Designing a nanobody against the copper chaperone PCu(A)C

The surface covered by the nanobody combined methionine-rich strands with loops bearing exposed arginines, so it offered both greasy and charged patches. It belonged to PCu(A)C, a copper chaperone from the Bacteroidota/Chlorobiota group.

Target sequence: MLRKLFDTIARRNLSLGGVAALLLAACGTPQNHQTEEANGGITITQMWGTPGLAGRVSAAYGTIANHGTEPDSLITITSTAAPSIEVHQMVEQEGMMRMRGMKWPVVIAPGDSLALAPGGTHLMLMDLPQSLKVGDSITLRLRFARAGERGVRLAIGDRYLH

Starting nanobody: QVQLQESGGGLVQAGGSLRLSCAASGSIISDLDVDWDRQAPGKQRELVATIDIKGKPAYADSVKGRFTISRDNAKNTVYLQMNSLKPEDTAVYYCNAARDYYIDPSLAYWGQGTQVTVSS

The predicted pose of the binder on its target:
Amino acid sequence: MLRKLFDTIARRNLSLGGVAALLLAACGTPQNHQTEEANGGITITQMWGTPGLAGRVSAAYGTIANHGTEPDSLITITSTAAPSIEVHQMVEQEGMMRMRGMKWPVVIAPGDSLALAPGGTHLMLMDLPQSLKVGDSITLRLRFARAGERGVRLAIGDRYLH
Amino acid sequence: QVQLQESGGGLVQAGGSLRLSCAASGSIISDLDVDWDRQAPGKQRELVATIDIKGKPAYADSVKGRFTISRDNAKNTVYLQMNSLKPEDTAVYYCNAARDYYIDPSLAYWGQGTQVTVSS
Repeated sequence: MLRKLFDTIARRNLSLGGVAALLLAACGTPQNHQTEEANGGITITQMWGTPGLAGRVSAAYGTIANHGTEPDSLITITSTAAPSIEVHQMVEQEGMMRMRGMKWPVVIAPGDSLALAPGGTHLMLMDLPQSLKVGDSITLRLRFARAGERGVRLAIGDRYLH
Repeated sequence: QVQLQESGGGLVQAGGSLRLSCAASGSIISDLDVDWDRQAPGKQRELVATIDIKGKPAYADSVKGRFTISRDNAKNTVYLQMNSLKPEDTAVYYCNAARDYYIDPSLAYWGQGTQVTVSS
């Protein structure tokens, strides 16, 4: 009795078609692809520094981001342009903003960054053997515990952002 | 808030002298690091001299031995004594002041500048 199935099947409706849904959180997809993945998860961008006189200091700014899955530590920063380079932070003390040196190493958690900006955390190039002028360029060498050494160019610009 | 006014510029013959003043109002200049910068036409701005709150000066190599920066806290004023002037010293001279040397340009105060012209 096989003949009856085809003629009387009324299709009642498909209740739901659209399953929308693809919930995927590809966590950690970087939006800025310029240098992020090429550097083993460490990117160093927008580096610039201030002018400074011989025997004095200069400041440097930029962003150091850890796009990796493990913590990394900035162990040292060196340059032939300065005998000592420190990471300084701004802290509020007694109602005033004051500069304080951070201890080495500086840890950068996975997915985190070290923002070096005027009015915040920054590098200090100490005891300059020679003056740095607007238009000069120097090389910084940043050493990370996991990512290894990175050389970056530091352009000396107007220390007041006009 | 804090306002800075430069004065003492002018026209001078090579080998001459000028004294620039940076007078502060609205705050105490003794609490601020003070710099003199200069900019000649078509050139980058140049840091010329600095004096910190302890009165310790520093100079660009191009002016060392000829220029002297000093402060007079009683007059709320910083000076730049410029001796043995050269045509290369022709520029607009700016003073600026900030707490804690270089740490926050947004907290720095700038003057309007004073013209120095050195004829040969």

All structures and outcomes here were computed, and no affinity was measured. Residues were numbered sequentially along each chain, without an antibody numbering scheme. Each variant was compared with the parent sequence, the best nanobody up to that point.

The first variant, with histidine in place of Asp35 and aspartate in place of Tyr101, was predicted to be neutral and was not kept. CDR1 lost its salt bridge to target Arg159, while Asp101 in CDR3 gained contact with target Val57. Loss and gain may have offset each other.

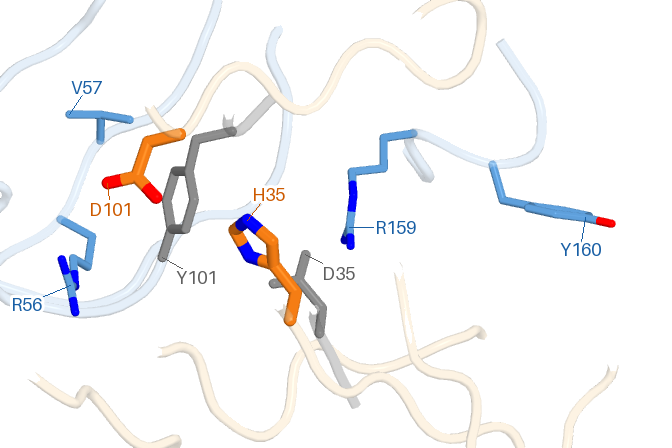
His35 and Asp101 (orange, with old side chains gray) near target Arg56, Val57 and Arg159 (blue). Here and below, any dashes link polar atoms that lie close in one sampled model; the text follows the consensus of the predictions, so the two can differ.

Arginine in place of Tyr101, tyrosine in place of Ile103 and aspartate in place of Pro105 were together predicted to strengthen binding. Tyr103 still lay against target Met90 and Met99, sulfur-bearing side chains that suit aromatic rings, and framework Arg45 gained a salt bridge to target Asp158. Other CDR3 contacts thinned, so the cause was unclear. This became the parent sequence.

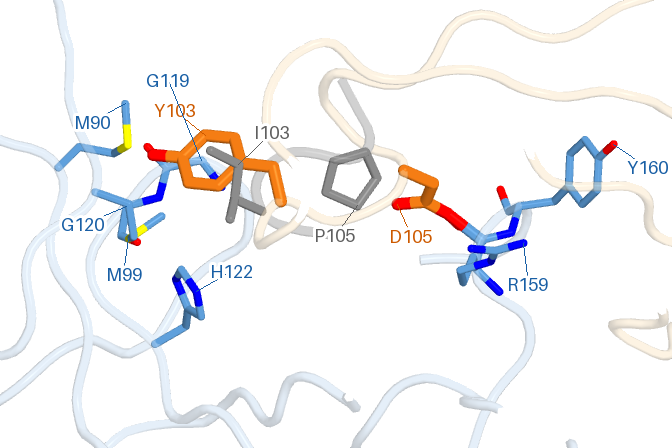
Tyr103 and Asp105 with target Met90, Met99, His122 and Arg159.

Alanine in place of Asp104, with proline in place of Asp105, was predicted to be neutral. Where Asp105 had only grazed target Arg159, proline nestled against target Thr50, Tyr61, Pro118 and Arg159. The richer contact brought no net gain, and the parent sequence stayed.

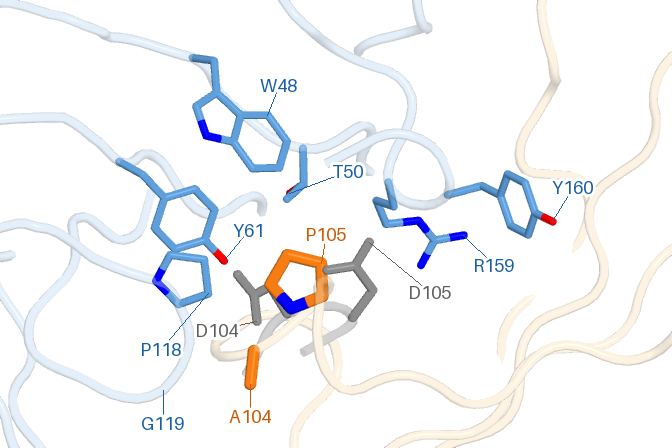
Ala104 and Pro105 with target Thr50, Tyr61, Pro118 and Arg159.

A variant with valine in place of Tyr59 and glutamine in place of Ser106 was predicted to bind worse and was dropped. Either residue at 59 merely brushed target Leu53, while glutamine lost serine's faint contact with target Pro118 and Gly119. These small differences explained little.

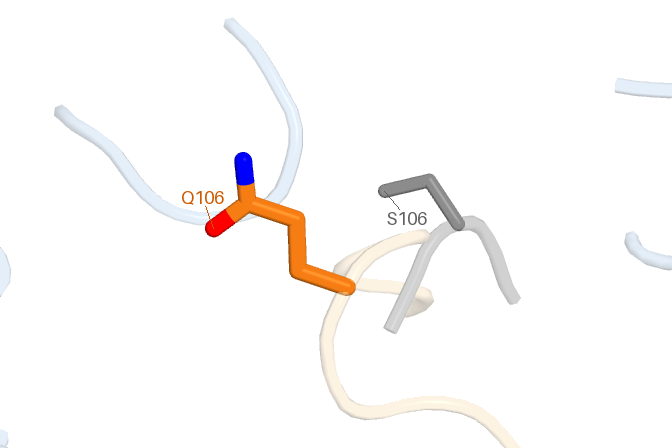
Gln106, with the old binder overlaid on the new pose and no target residue near enough to draw.

Phenylalanine in place of Ala58 and arginine in place of Ala108 were predicted to be beneficial, and both were carried forward. The CDR2 ring covered target Gly55 as well as the Leu53 and Arg56 that alanine had reached. Nanobody Asp33 gained a salt bridge to target Arg56, and Tyr103 traded target Met99 for Met124. These gains perhaps outweighed placing Arg108 near the similarly charged target Arg159.

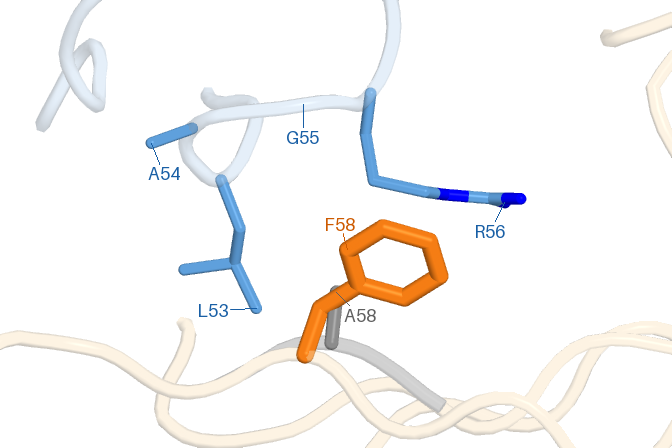
Phe58 beside target Leu53, Gly55 and Arg56.

Isoleucine in place of Asp33, alanine in place of Phe58 and tyrosine in place of Arg101 were predicted to be neutral overall. The salt bridge to target Arg56 and the contact with target Gly55 vanished, but nanobody Lys56 and Pro57 hydrogen-bonded to that arginine through backbone atoms, possibly compensating. The parent sequence was retained.

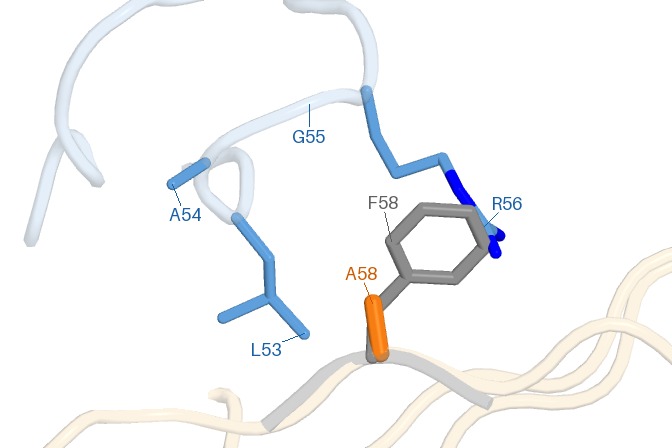
Ala58 beside target Leu53, Gly55 and Arg56.

With alanine in place of Asp35, leucine in place of Tyr59 and valine in place of Tyr103, the nanobody was predicted to bind far worse. Alanine could not pair with target Arg159, and the short valine lost tyrosine's contacts with target Val57 and Met124. The nanobody settled differently, shedding further CDR3 contacts, and the variant was discarded.

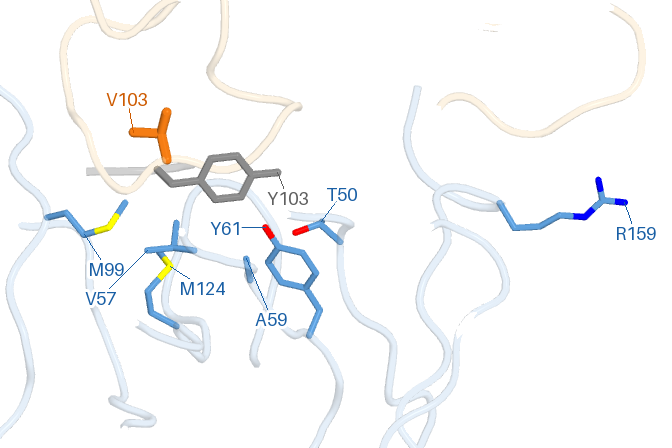
Val103 with target Val57, Met99 and Met124.

Glycine in place of Asp35, glutamine in place of Tyr103 and alanine in place of Ser106 were predicted to weaken binding and were not adopted. Positions 35 and 103 both disengaged. Ala106 touched target Pro118 and Leu161 but lacked serine's hydrogen bond to target Gly119. New hydrogen bonds elsewhere apparently did not repay these losses.

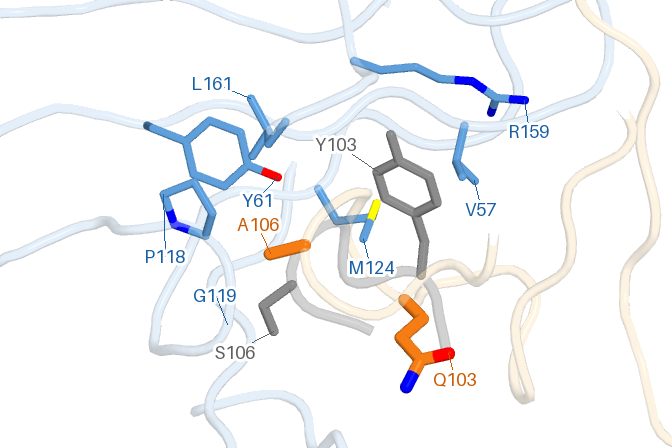
Gln103 and Ala106 with target Val57, Pro118, Met124 and Leu161.

Tyrosine in place of Asp33, isoleucine in place of Tyr103 and glycine in place of Arg108 were predicted to be strongly deleterious. The rejected variant lacked both the acid that had paired with target Arg56 and the ring that had met target Val57 and Met124. It could not be placed reliably, so its contacts remained unknown.

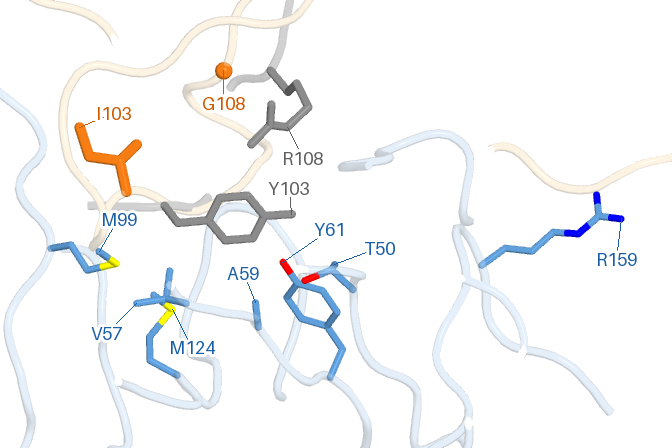
Ile103 and Gly108 with target Val57, Met124 and Arg159, in an uncertain model.

Leucine in place of Asp35, combined with arginine in place of Tyr103, was predicted to weaken binding greatly and was set aside. Leucine only skimmed target Arg159, and Arg103 found no lasting partner. A charged side chain was plausibly a poor match for the nonpolar target Val57 and Met124.

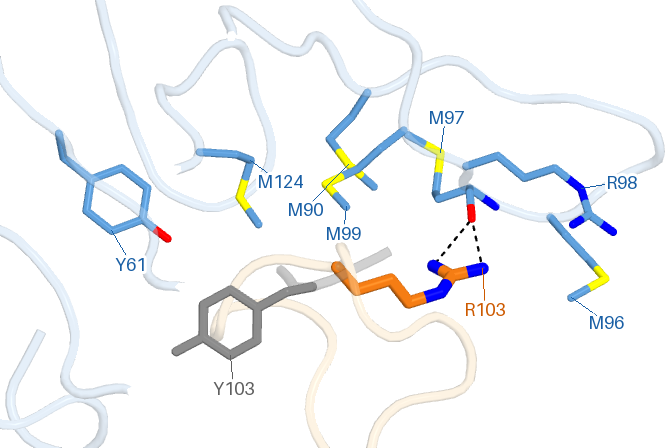
Arg103 with target Tyr61, Met90, Met99 and Met124.

The variant with glutamate in place of Phe58 and tryptophan in place of Tyr102 was predicted to bind much worse and was abandoned. The original rings had rested on target Leu53 and Met99, respectively. Charge beside the leucine or bulk beside the methionine might have interfered, but no trustworthy arrangement emerged to settle this.

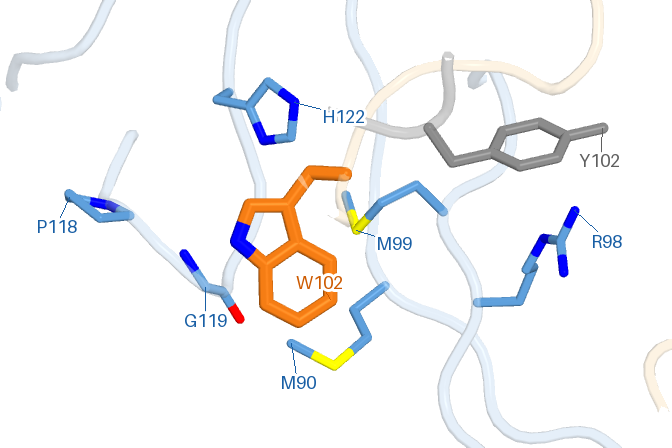
Trp102 with target Met90, Arg98 and Met99, in an uncertain model.

Histidine in place of Tyr102, isoleucine in place of Tyr103 and lysine in place of Arg108 were predicted to be highly deleterious. His102 met target Met90 instead of Met99, and Ile103 kept target Val57 but lost Met124. The nanobody changed position, breaking the salt bridges from its Asp35 and Asp37 to target Arg159, a likely cost. The parent sequence stood.

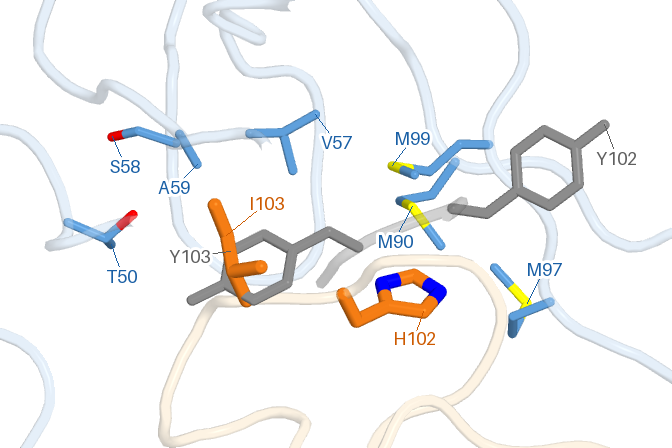
His102 and Ile103 with target Val57, Ser58, Ala59 and Met90, the old binder overlaid on the new pose.

Glutamine in place of Arg101, arginine in place of Tyr103 and glycine in place of Arg108 were predicted to weaken binding and were left behind. Glycine removed one positive charge near target Arg159, but Arg103 brought another there while giving up tyrosine's packing. Nanobody Arg45 also lost its salt bridge to target Asp158.

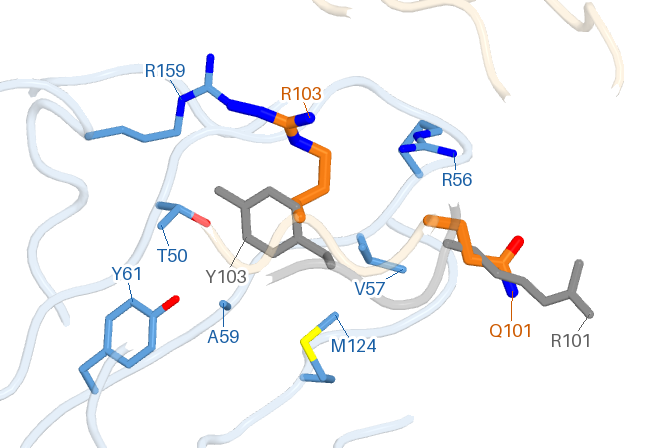
Gln101 and Arg103 with target Arg56, Val57, Met124 and Arg159.

With proline in place of Asp105 and glycine in place of Ser106, the nanobody was predicted to bind better and became the parent sequence. Position 105 left target Arg159 for target Thr50, Ala59 and Met124. Gly106 exchanged serine's contacts with target Pro118 and Gly119 for a backbone hydrogen bond to target Tyr61, which nanobody Asp104 also engaged. Since proline had earlier been neutral alongside Ala104, it may have needed glycine's flexibility, Asp104 or the intervening substitutions.

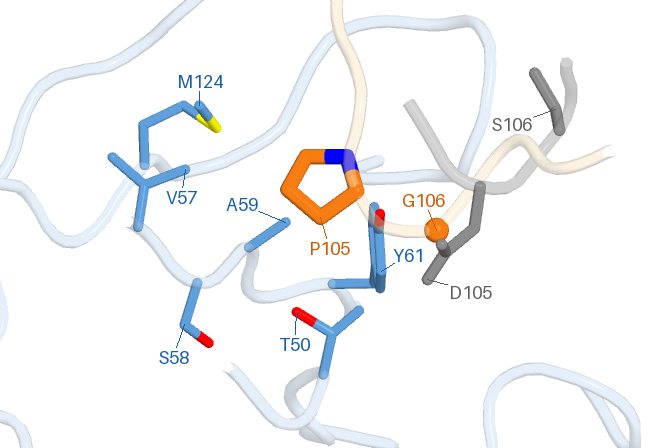
Pro105 and Gly106 with target Thr50, Ala59, Tyr61 and Met124, the old binder overlaid on the new pose.

Isoleucine in place of Tyr103 and serine in place of Gly106 were predicted to be deleterious and were not retained. Isoleucine lost tyrosine's hydrogen bond to target Arg56 and its packing with target Val57 and Met124. The hydrogen bonds from nanobody positions 104 and 106 to target Tyr61 also disappeared, so either substitution could have been responsible.

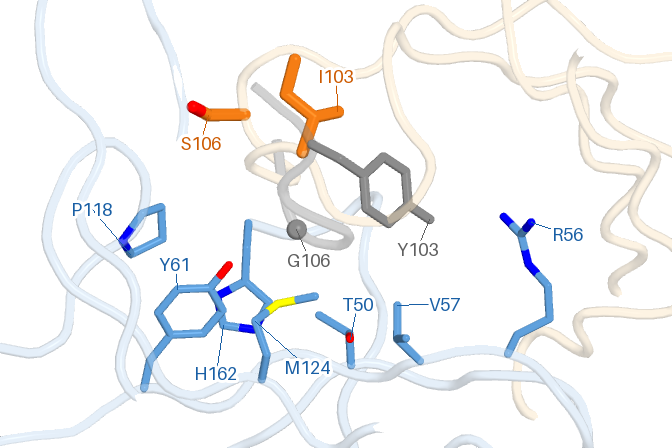
Ile103 and Ser106 with target Arg56, Val57, Tyr61 and Met124.

The best design therefore differed from the start by Phe58, Arg101, Tyr103, Gly106 and Arg108, with Pro105 restored. It was predicted to bind far better than the starting nanobody, through a confidently modelled interface.

Final nanobody: QVQLQESGGGLVQAGGSLRLSCAASGSIISDLDVDWDRQAPGKQRELVATIDIKGKPFYADSVKGRFTISRDNAKNTVYLQMNSLKPEDTAVYYCNAARDRYYDPGLRYWGQGTQVTVSS

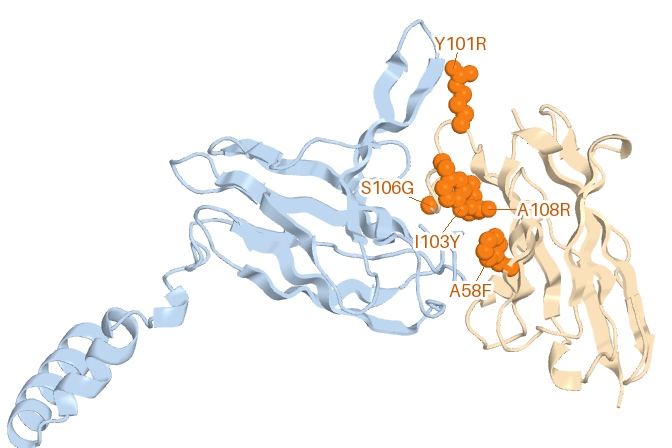
The final complex, with the target pale blue, the nanobody pale orange and side chains differing from the start as orange spheres.

Taken together, the predictions favored a CDR3 with tyrosines at 102 and 103 against the target's methionine-rich surface, followed by aspartate, proline and glycine around target Tyr61. They favored acids at nanobody positions 35 and 37 for target Arg159, and arginine at 45 for target Asp158. Target Arg56 was met by nanobody Asp33 and Phe58, although those two, like Asp35, were each replaced in a neutral variant.

The predictions argued against aliphatic, amide or positive side chains at nanobody position 103, larger residues at 106, and substitutions that stripped the acids from target Arg159. Every replacement of Tyr103 accompanied weaker predicted binding, but substitutions always came in groups, so these preferences remained inferences.